# Substitutions in a minibinder against nascent polypeptide-associated complex protein

The target is nascent polypeptide-associated complex protein from Thermoproteaceae.

Target sequence: MINPNELRKMLKRMGVGNLNVEELSAAKVVIYLRNGSVLEVPNPNVAAIKMQGMVIYQVQASERDVKATSSPQQQAAPAQSSIIMGRPPTAPEPAVSEDDVRLIMDQTGATRDEAVKALRESGGDLAEAILKLQSKKQ

Starting binder sequence: PPRRFLFIFIIIPESGRLSPRQKRLAISIVLFTLKNFLRRARREGNEDGAREASRQFSAVLRLIAQ

Backbone model:
Amino acid sequence: MINPNELRKMLKRMGVGNLNVEELSAAKVVIYLRNGSVLEVPNPNVAAIKMQGMVIYQVQASERDVKATSSPQQQAAPAQSSIIMGRPPTAPEPAVSEDDVRLIMDQTGATRDEAVKALRESGGDLAEAILKLQSKKQ
Amino acid sequence: PPRRFLFIFIIIPESGRLSPRQKRLAISIVLFTLKNFLRRARREGNEDGAREASRQFSAVLRLIAQ
Repeated sequence: MINPNELRKMLKRMGVGNLNVEELSAAKVVIYLRNGSVLEVPNPNVAAIKMQGMVIYQVQASERDVKATSSPQQQAAPAQSSIIMGRPPTAPEPAVSEDDVRLIMDQTGATRDEAVKALRESGGDLAEAILKLQSKKQ
Repeated sequence: PPRRFLFIFIIIPESGRLSPRQKRLAISIVLFTLKNFLRRARREGNEDGAREASRQFSAVLRLIAQ
């Protein structure tokens, strides 16, 4: 769910012109994975954001409603197979990463010390650290 | 019971490939959207939604850094 007025304010602050946001009445989104799995997302909330020579489709749904189908041939009572999605290459890290500090500085304009402090106070959570620093600038 | 949210962002250029400026802009919009969901979820006490939005926000940031 997108708030067009807040999005416009952010883009205006970044120097981007008008955008066009349209809600799509999608019945279903289907993703065909290269490993043969199929993810189905029924009744999703879909928005199309058109701007500057591109379109961004935002799909929002509850993960509980997402259906993953690996092998329809082995229905009924297959072996106790959980569909194992490949792990993202990114794993959570407990320590403060220099890359994370740099990202916070780039996104917020904060000093390195401010970024490190915010990241530590957030337990390594980049989103929380950025939100904390952006709240202070307001 | 915990409820997890799925956010998918599909970015399609109208012609050719995304320019570096277009990529940066699209990523900024993705991050902005997730940040606003996180803030709203926290104000409303939706802890599961806030945790998922924070997780995806951090994952997107880390993908950009690679």

Every structure and binding outcome here is a computed prediction, not a measurement.

## Round 1: Val10, Glu12 and Ile57

Carrying valine in place of Ile10, glutamate in place of Ile12 and isoleucine in place of Phe57, the binder is predicted to bind like the starting design, which remains the reference, the best design so far.

Binder positions 10 and 12 keep their backbone hydrogen bonds to target Tyr57 and Val55, as strand pairing uses main-chain atoms. Packing against target Tyr57 shifts from position 12 to 10, while binder Ile57 keeps target Ala127 but loses Ile130.

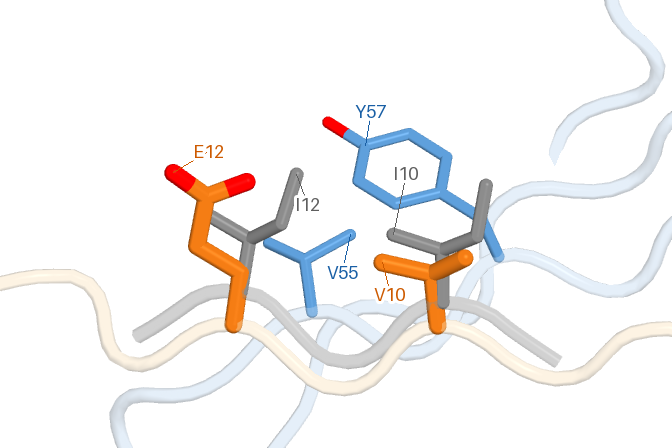
Valine in place of Ile10 and glutamate in place of Ile12 beside target Val55 and Tyr57, with old side chains gray, new ones orange and target residues blue. Here and below, any dashes link polar atoms that lie close in one sampled model; the text counts only contacts that most of the models share.

## Round 2: Ser22 and Tyr35

Once serine in place of Gln22 and tyrosine in place of Lys35 are introduced, predicted binding weakens, and both are dropped.

In the binder's first helix, Gln22 hydrogen-bonds to the backbone of target Gln52 and touches Met54, while Lys35 meets target Leu131 and Gln134. Losing these contacts may matter, but the variant's pose is too uncertain to tell.

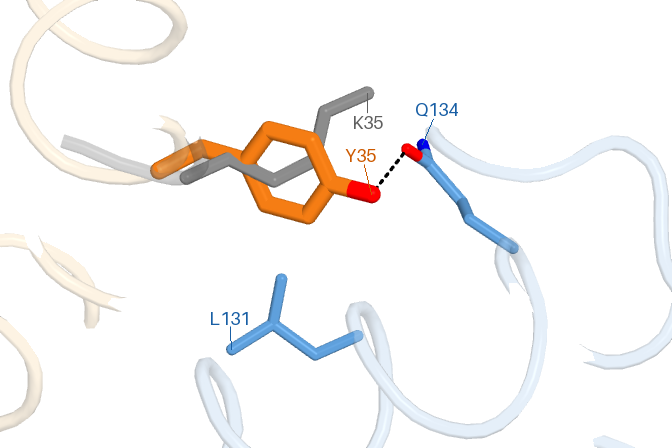
Tyrosine in place of Lys35, near target Leu131 and Gln134.

## Round 3: Val11

Engineered into the reference, valine in place of Ile11 preserves predicted binding and is not adopted.

Both side chains rest against target Ile56. Both are also beta-branched and suit a strand, which may explain the tolerance.

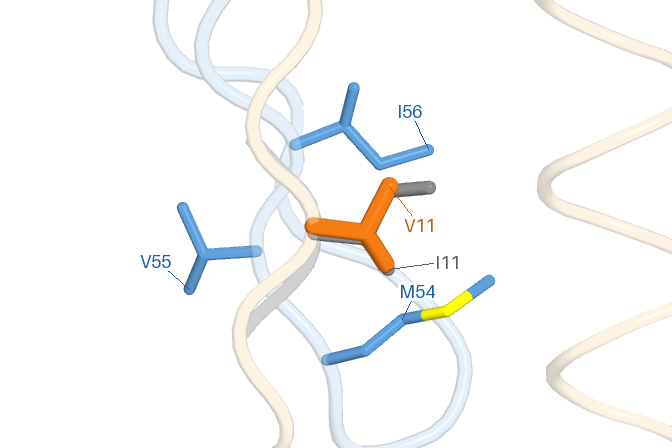
Valine in place of Ile11, beside target Met54, Val55 and Ile56.

## Round 4: Phe21, Leu35 and Met39

Carrying phenylalanine in place of Arg21, leucine in place of Lys35 and methionine in place of Arg39, the binder is expected to bind like the reference, which stands.

Hydrogen bonds to target Gln52 and Gln134 give way to nonpolar contacts with its Val16 and Ala127, and binder positions 35 and 39 still touch target Leu131. The exchanges may roughly cancel.

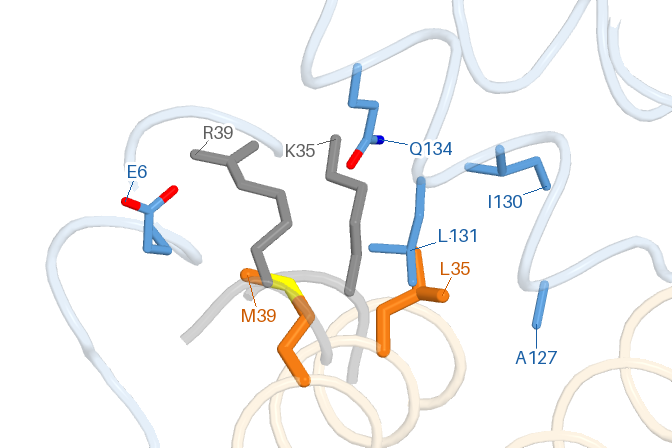
Leucine in place of Lys35 and methionine in place of Arg39, near target Ala127, Leu131 and Gln134.

## Round 5: Ser4, Ser33 and Ile35

Once serine in place of Arg4, serine in place of Thr33 and isoleucine in place of Lys35 are introduced, modelled binding is neither tighter nor weaker. The reference stays.

Binder Ser4 keeps the backbone pairing with target Glu63 but loses the packing there and a hydrogen bond to target Ser62. Binder Ser33 now meets target Ile2, and position 35 trades target Leu131 and Gln134 for Ala127.

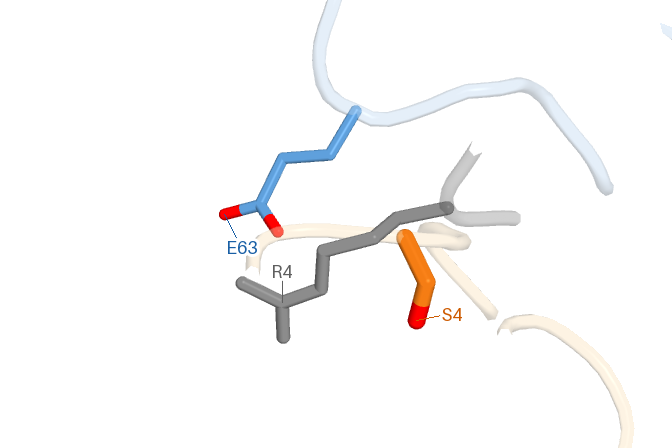
Serine in place of Arg4, beside target Glu63.

## Round 6: Val11 and Val29

Engineered into the reference, valine in place of both Ile11 and Ile29 tightens predicted binding. This design becomes the reference.

Val11 alone is neutral, which points to Val29 or the combination. In the first helix, Val29 keeps target Met51 and Ile56 but releases Leu7 and Leu11. Elsewhere, binder Ile8 gains target Ile31. A smaller side chain may fit more comfortably between the target's helix and strands.

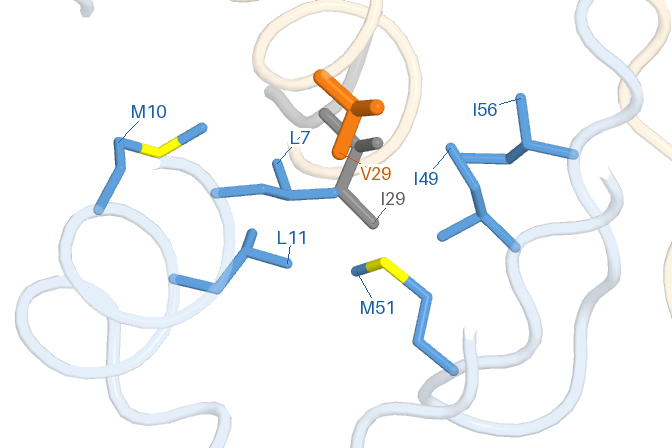
Valine in place of Ile29, among target Leu7, Leu11, Met51 and Ile56.

## Round 7: Phe6 and Val8

Carrying phenylalanine in place of Leu6 and valine in place of Ile8, the binder is predicted to match the reference. Neither is kept.

The binder's new ring adds target Leu39 and Val41 to an existing contact with Val66, and both positions keep their backbone pairing. More contact does not necessarily mean tighter predicted binding.

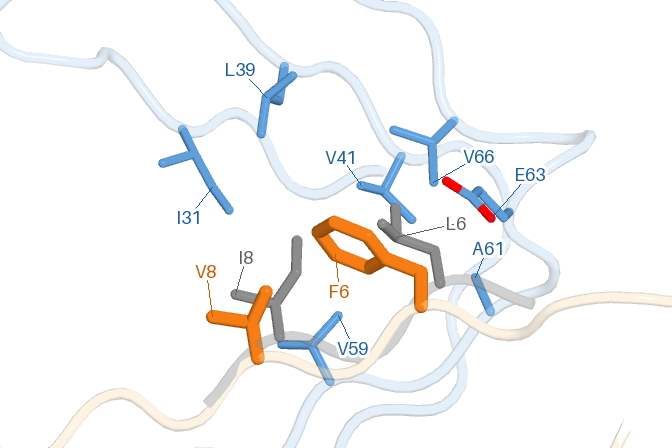
Phenylalanine in place of Leu6 and valine in place of Ile8, near target Ile31, Leu39, Val41 and Val66.

## Round 8: Glu41

Once glutamate in place of Ala41 is introduced, predicted binding becomes far tighter, giving a new reference.

Neither residue at this first-helix position holds a stable contact with the target, so direct contacts do not explain the gain. The effect may be indirect: binder Phe5, Ile10 and Arg21 gain contacts with target Ser62, Tyr57 and Met14, respectively, while contacts with target Ile31 and Met51 are lost.

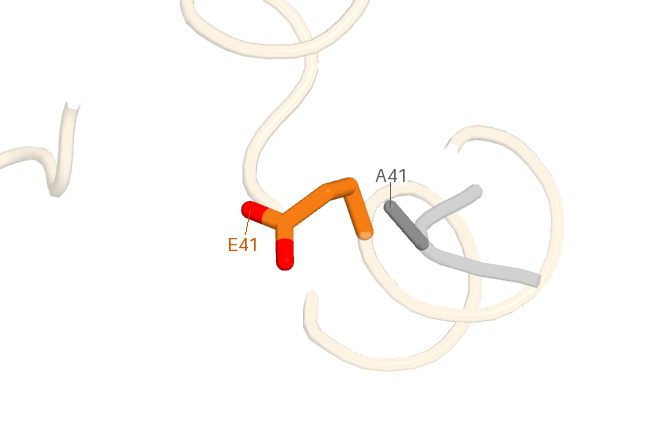
Glutamate in place of Ala41, with no target residue close enough to draw.

## Round 9: Glu3, Ala28 and Glu35

Engineered into the reference, glutamate in place of Arg3, alanine in place of Ser28 and glutamate in place of Lys35 preserve computed binding. None is carried forward.

Binder Glu3 replaces a positive charge near target Arg64 and hydrogen-bonds to target Ser62, while binder Glu35 rests on target Leu131. These changes may offset the hydrogen bond to target Gln107 that disappears with the serine hydroxyl.

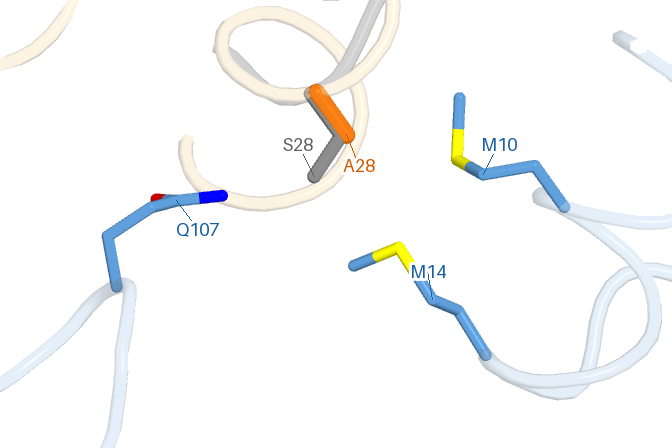
Alanine in place of Ser28, near target Met10, Met14 and Gln107.

## Round 10: Ala13

Carrying alanine in place of Pro13, the binder is predicted to bind far worse than the reference and is set aside.

Either residue only grazes target Gly53 and Met54, but binder Gln22 and Arg24 lose hydrogen bonds to target Gln52 and Gln107. Proline's ring restricts the backbone and may position the end of the strand and the following loop.

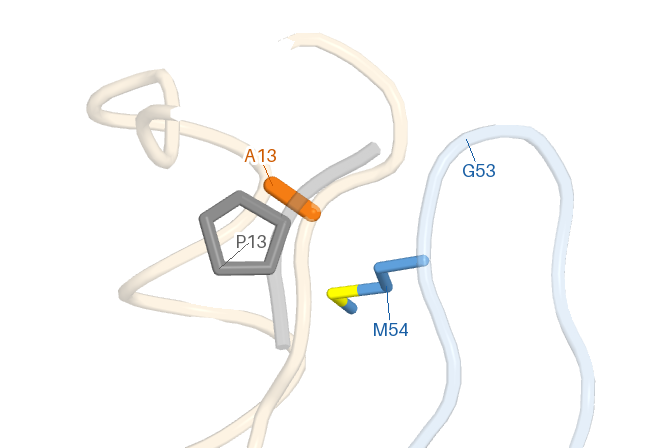
Alanine in place of Pro13 near target Gly53 and Met54, with the old binder overlaid on the new pose.

## Round 11: Ser21, Leu29 and Met38

Once serine in place of Arg21, leucine in place of Val29 and methionine in place of Leu38 are introduced, modelled binding weakens. The reference holds.

Binder position 21 loses its hydrogen bond to the backbone of target Met14, and Met38 only brushes target Leu131. Binder Leu29 gains target Leu7, Ile49 and Met51 but loses Leu11. Crowding would agree with round 6, although leucine's effect is not isolated.

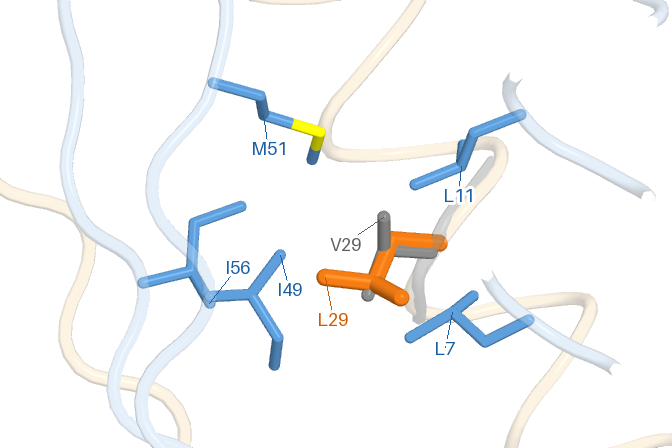
Leucine in place of Val29, among target Leu7, Leu11, Ile49, Met51 and Ile56.

## Round 12: Ala13 and Ala20

Engineered into the reference, alanine in place of both Pro13 and Pro20 greatly loosens predicted binding. Both prolines stay.

Binder position 20 has no lasting target contact before or after, and Arg24 again loses its bond to target Gln107. Given round 10, removing Pro13 could account for the loss.

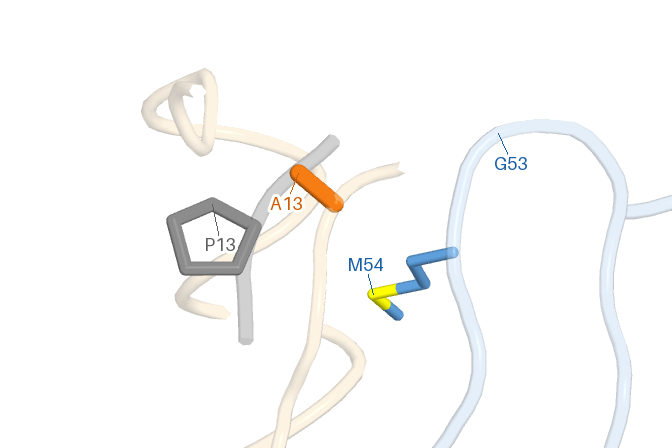
Alanine in place of Pro13, beside target Gly53 and Met54.

## Round 13: Ile13, Val26 and Tyr37

Carrying isoleucine in place of Pro13, valine in place of Ala26 and tyrosine in place of Phe37, the binder is expected to bind far worse than the reference and is discarded.

Binder Ile13 gains packing against target Met54, Val26 retains it, and Tyr37 loses a faint contact with target Gln60. Binder Gln22 loses its bond to target Gln52. Extra packing seems unable to replace proline's shape, though the other substitutions may contribute.

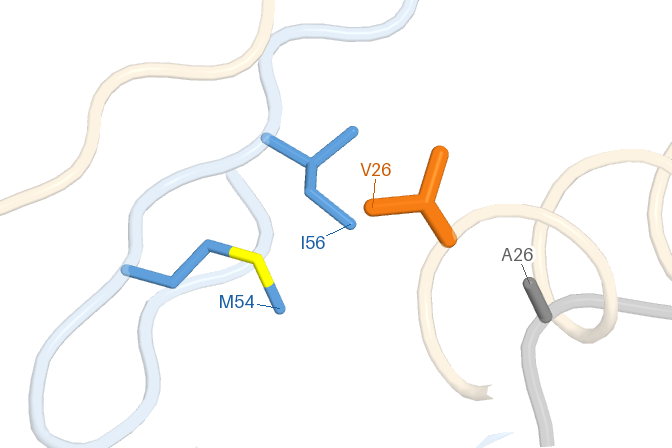
Valine in place of Ala26, near target Met54 and Ile56.

## Round 14: Trp6, His24 and Trp28

Once tryptophan in place of Leu6, histidine in place of Arg24 and tryptophan in place of Ser28 are introduced, predicted binding becomes far weaker. None is retained.

Binder Trp6 adds packing against target Glu63 and Val66, and His24 adds a hydrogen bond to target Gln107. Binder Trp28 reaches target Gln134 but loses Met10 and serine's bond to Gln107. Its bulk may suit this site poorly, but the three effects cannot be separated.

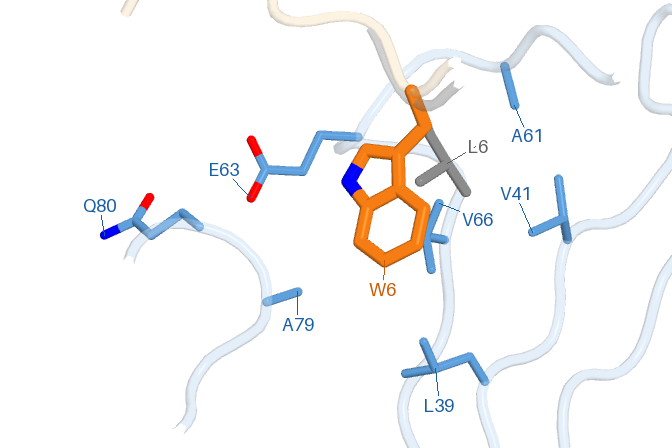
Tryptophan in place of Leu6, near target Ala61, Glu63 and Val66.

## Round 15: Ala28

Engineered into the reference, alanine in place of Ser28 sharply loosens computed binding and is rejected.

Alanine still touches target Met10 and Met14 but cannot hydrogen-bond to Gln107, and binder Arg24 loses its bond to that glutamine too. The hydroxyl appears to anchor this polar patch, so the accompanying substitutions in round 9 probably compensate for its absence.

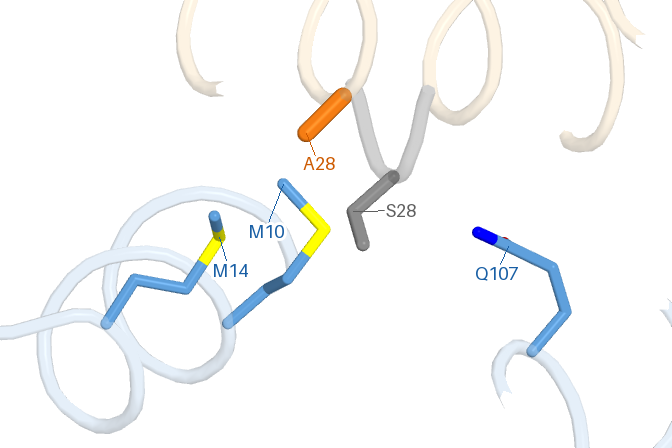
Alanine in place of Ser28, beside target Met10, Met14 and Gln107.

## Round 16: Ile5, Met14 and Arg35

Carrying isoleucine in place of Phe5, methionine in place of Glu14 and arginine in place of Lys35, the binder is predicted to bind far worse than the reference, which stands.

Binder Ile5 moves from target Ser62 to Gln60, binder Met14 adds target Met54 and Val55, and binder Arg35 lies against target Leu131 and Gln134. Losses elsewhere, at target Tyr57, Val59 and Gln107, may outweigh these gains.

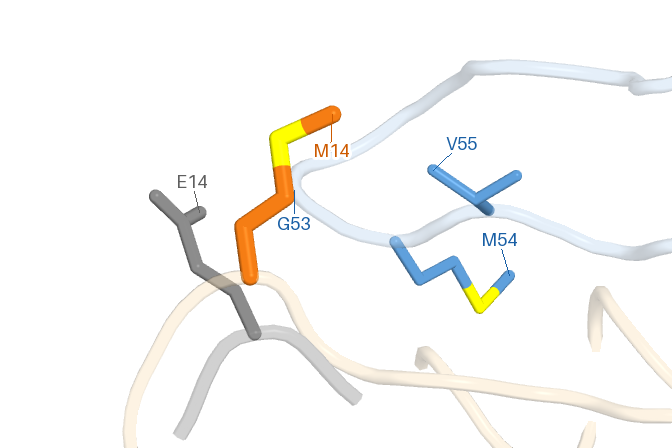
Methionine in place of Glu14 near target Gly53, Met54 and Val55, with the old binder overlaid on the new pose.

## Round 17: Ala27 and Ala28

Once alanine is introduced in place of both Ile27 and Ser28, modelled binding becomes far weaker. The reference is unchanged.

Target Gln107 loses both the packing from binder Ile27 and the hydrogen bond from binder Ser28. Round 15 suggests that the missing hydroxyl is enough to explain the result.

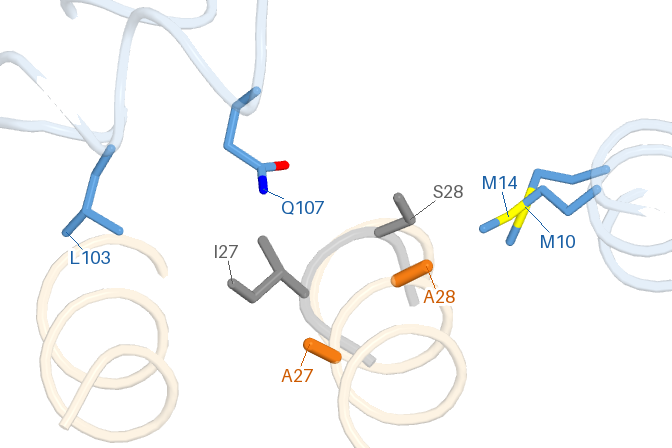
Alanine in place of Ile27 and Ser28, near target Met10, Met14, Leu103 and Gln107.

## Round 18: Ala27, Lys36 and Ser52

Engineered into the reference, alanine in place of Ile27, lysine in place of Asn36 and serine in place of Glu52 tighten predicted binding. All three enter the new reference.

Binder Lys36 turns a glancing contact with target Glu6 into a salt bridge, while binder Ala27 and Ser52 only skim target Gln107 and Glu63, respectively. The charge pair is a plausible contributor, but it is not tested alone.

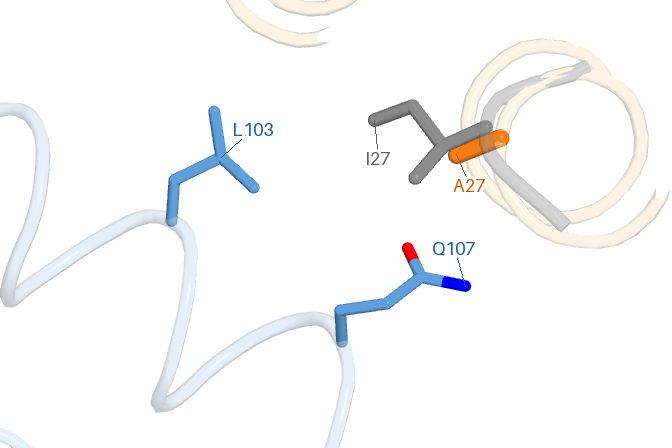
Alanine in place of Ile27, near target Leu103 and Gln107.

## Round 19: Ile57

Carrying isoleucine in place of Phe57, the binder is predicted to bind far worse than the reference, so phenylalanine stays.

Isoleucine, in the second helix, touches target Ala127 more fully than phenylalanine does, so local contacts do not explain the loss. Farther away, the binder's strand loses packing against target Val59, Ala61 and Ser62. The same substitution is part of a neutral set in round 1, suggesting that its effect depends on the surrounding sequence.

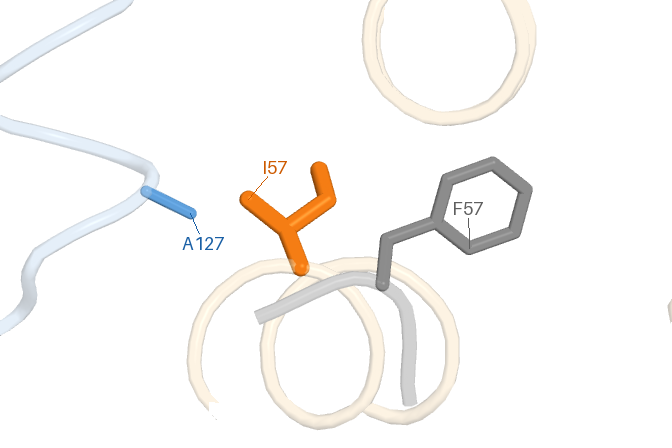
Isoleucine in place of Phe57, beside target Ala127.

## The resulting design

The best design comes from round 18 and is predicted to bind far better than the start. It carries the substituted residues Val11, Ala27, Val29, Lys36, Glu41 and Ser52.

Final sequence: PPRRFLFIFIVIPESGRLSPRQKRLAASVVLFTLKKFLRRERREGNEDGARSASRQFSAVLRLIAQ

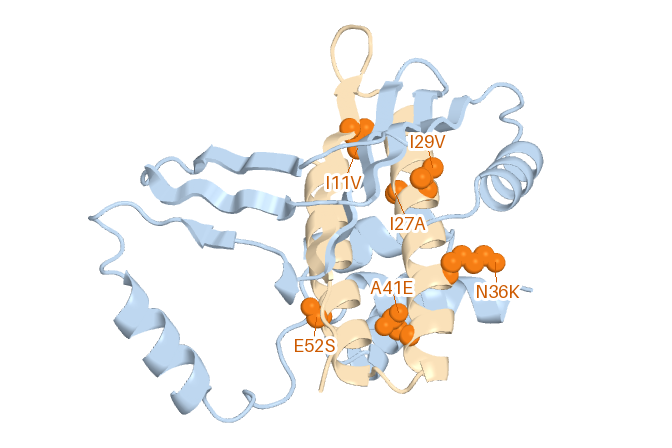
The final complex, with the target pale blue, the binder pale orange and side chains that differ from the start as orange spheres.

## What this target wants from a binder

The predictions favor a largely hydrophobic binder strand whose positions 6, 8, 10 and 12 pair with the backbone of target Ala61, Val59, Tyr57 and Val55, followed by proline at 13.

In the first helix, they favor glutamine at 22 for the backbone of target Gln52, a small hydroxyl-bearing side chain at 28 for target Gln107, and compact valine at 29 against target Met51 and Ile56. Binder Leu25 and Phe32 cover nonpolar residues near the target's N-terminus. Glutamate at 41 is strongly favored despite lacking a steady partner, and lysine at 36 may help by pairing with target Glu6.

In the second helix, the best model keeps Phe57, with Ser54 and Ser58 hydrogen-bonded to target Asp125 and Arg62 paired with target Asp100.

The predictions argue against replacing binder Pro13, Ser28 or Phe57 in the improved designs, and against adding bulk merely to gain contacts.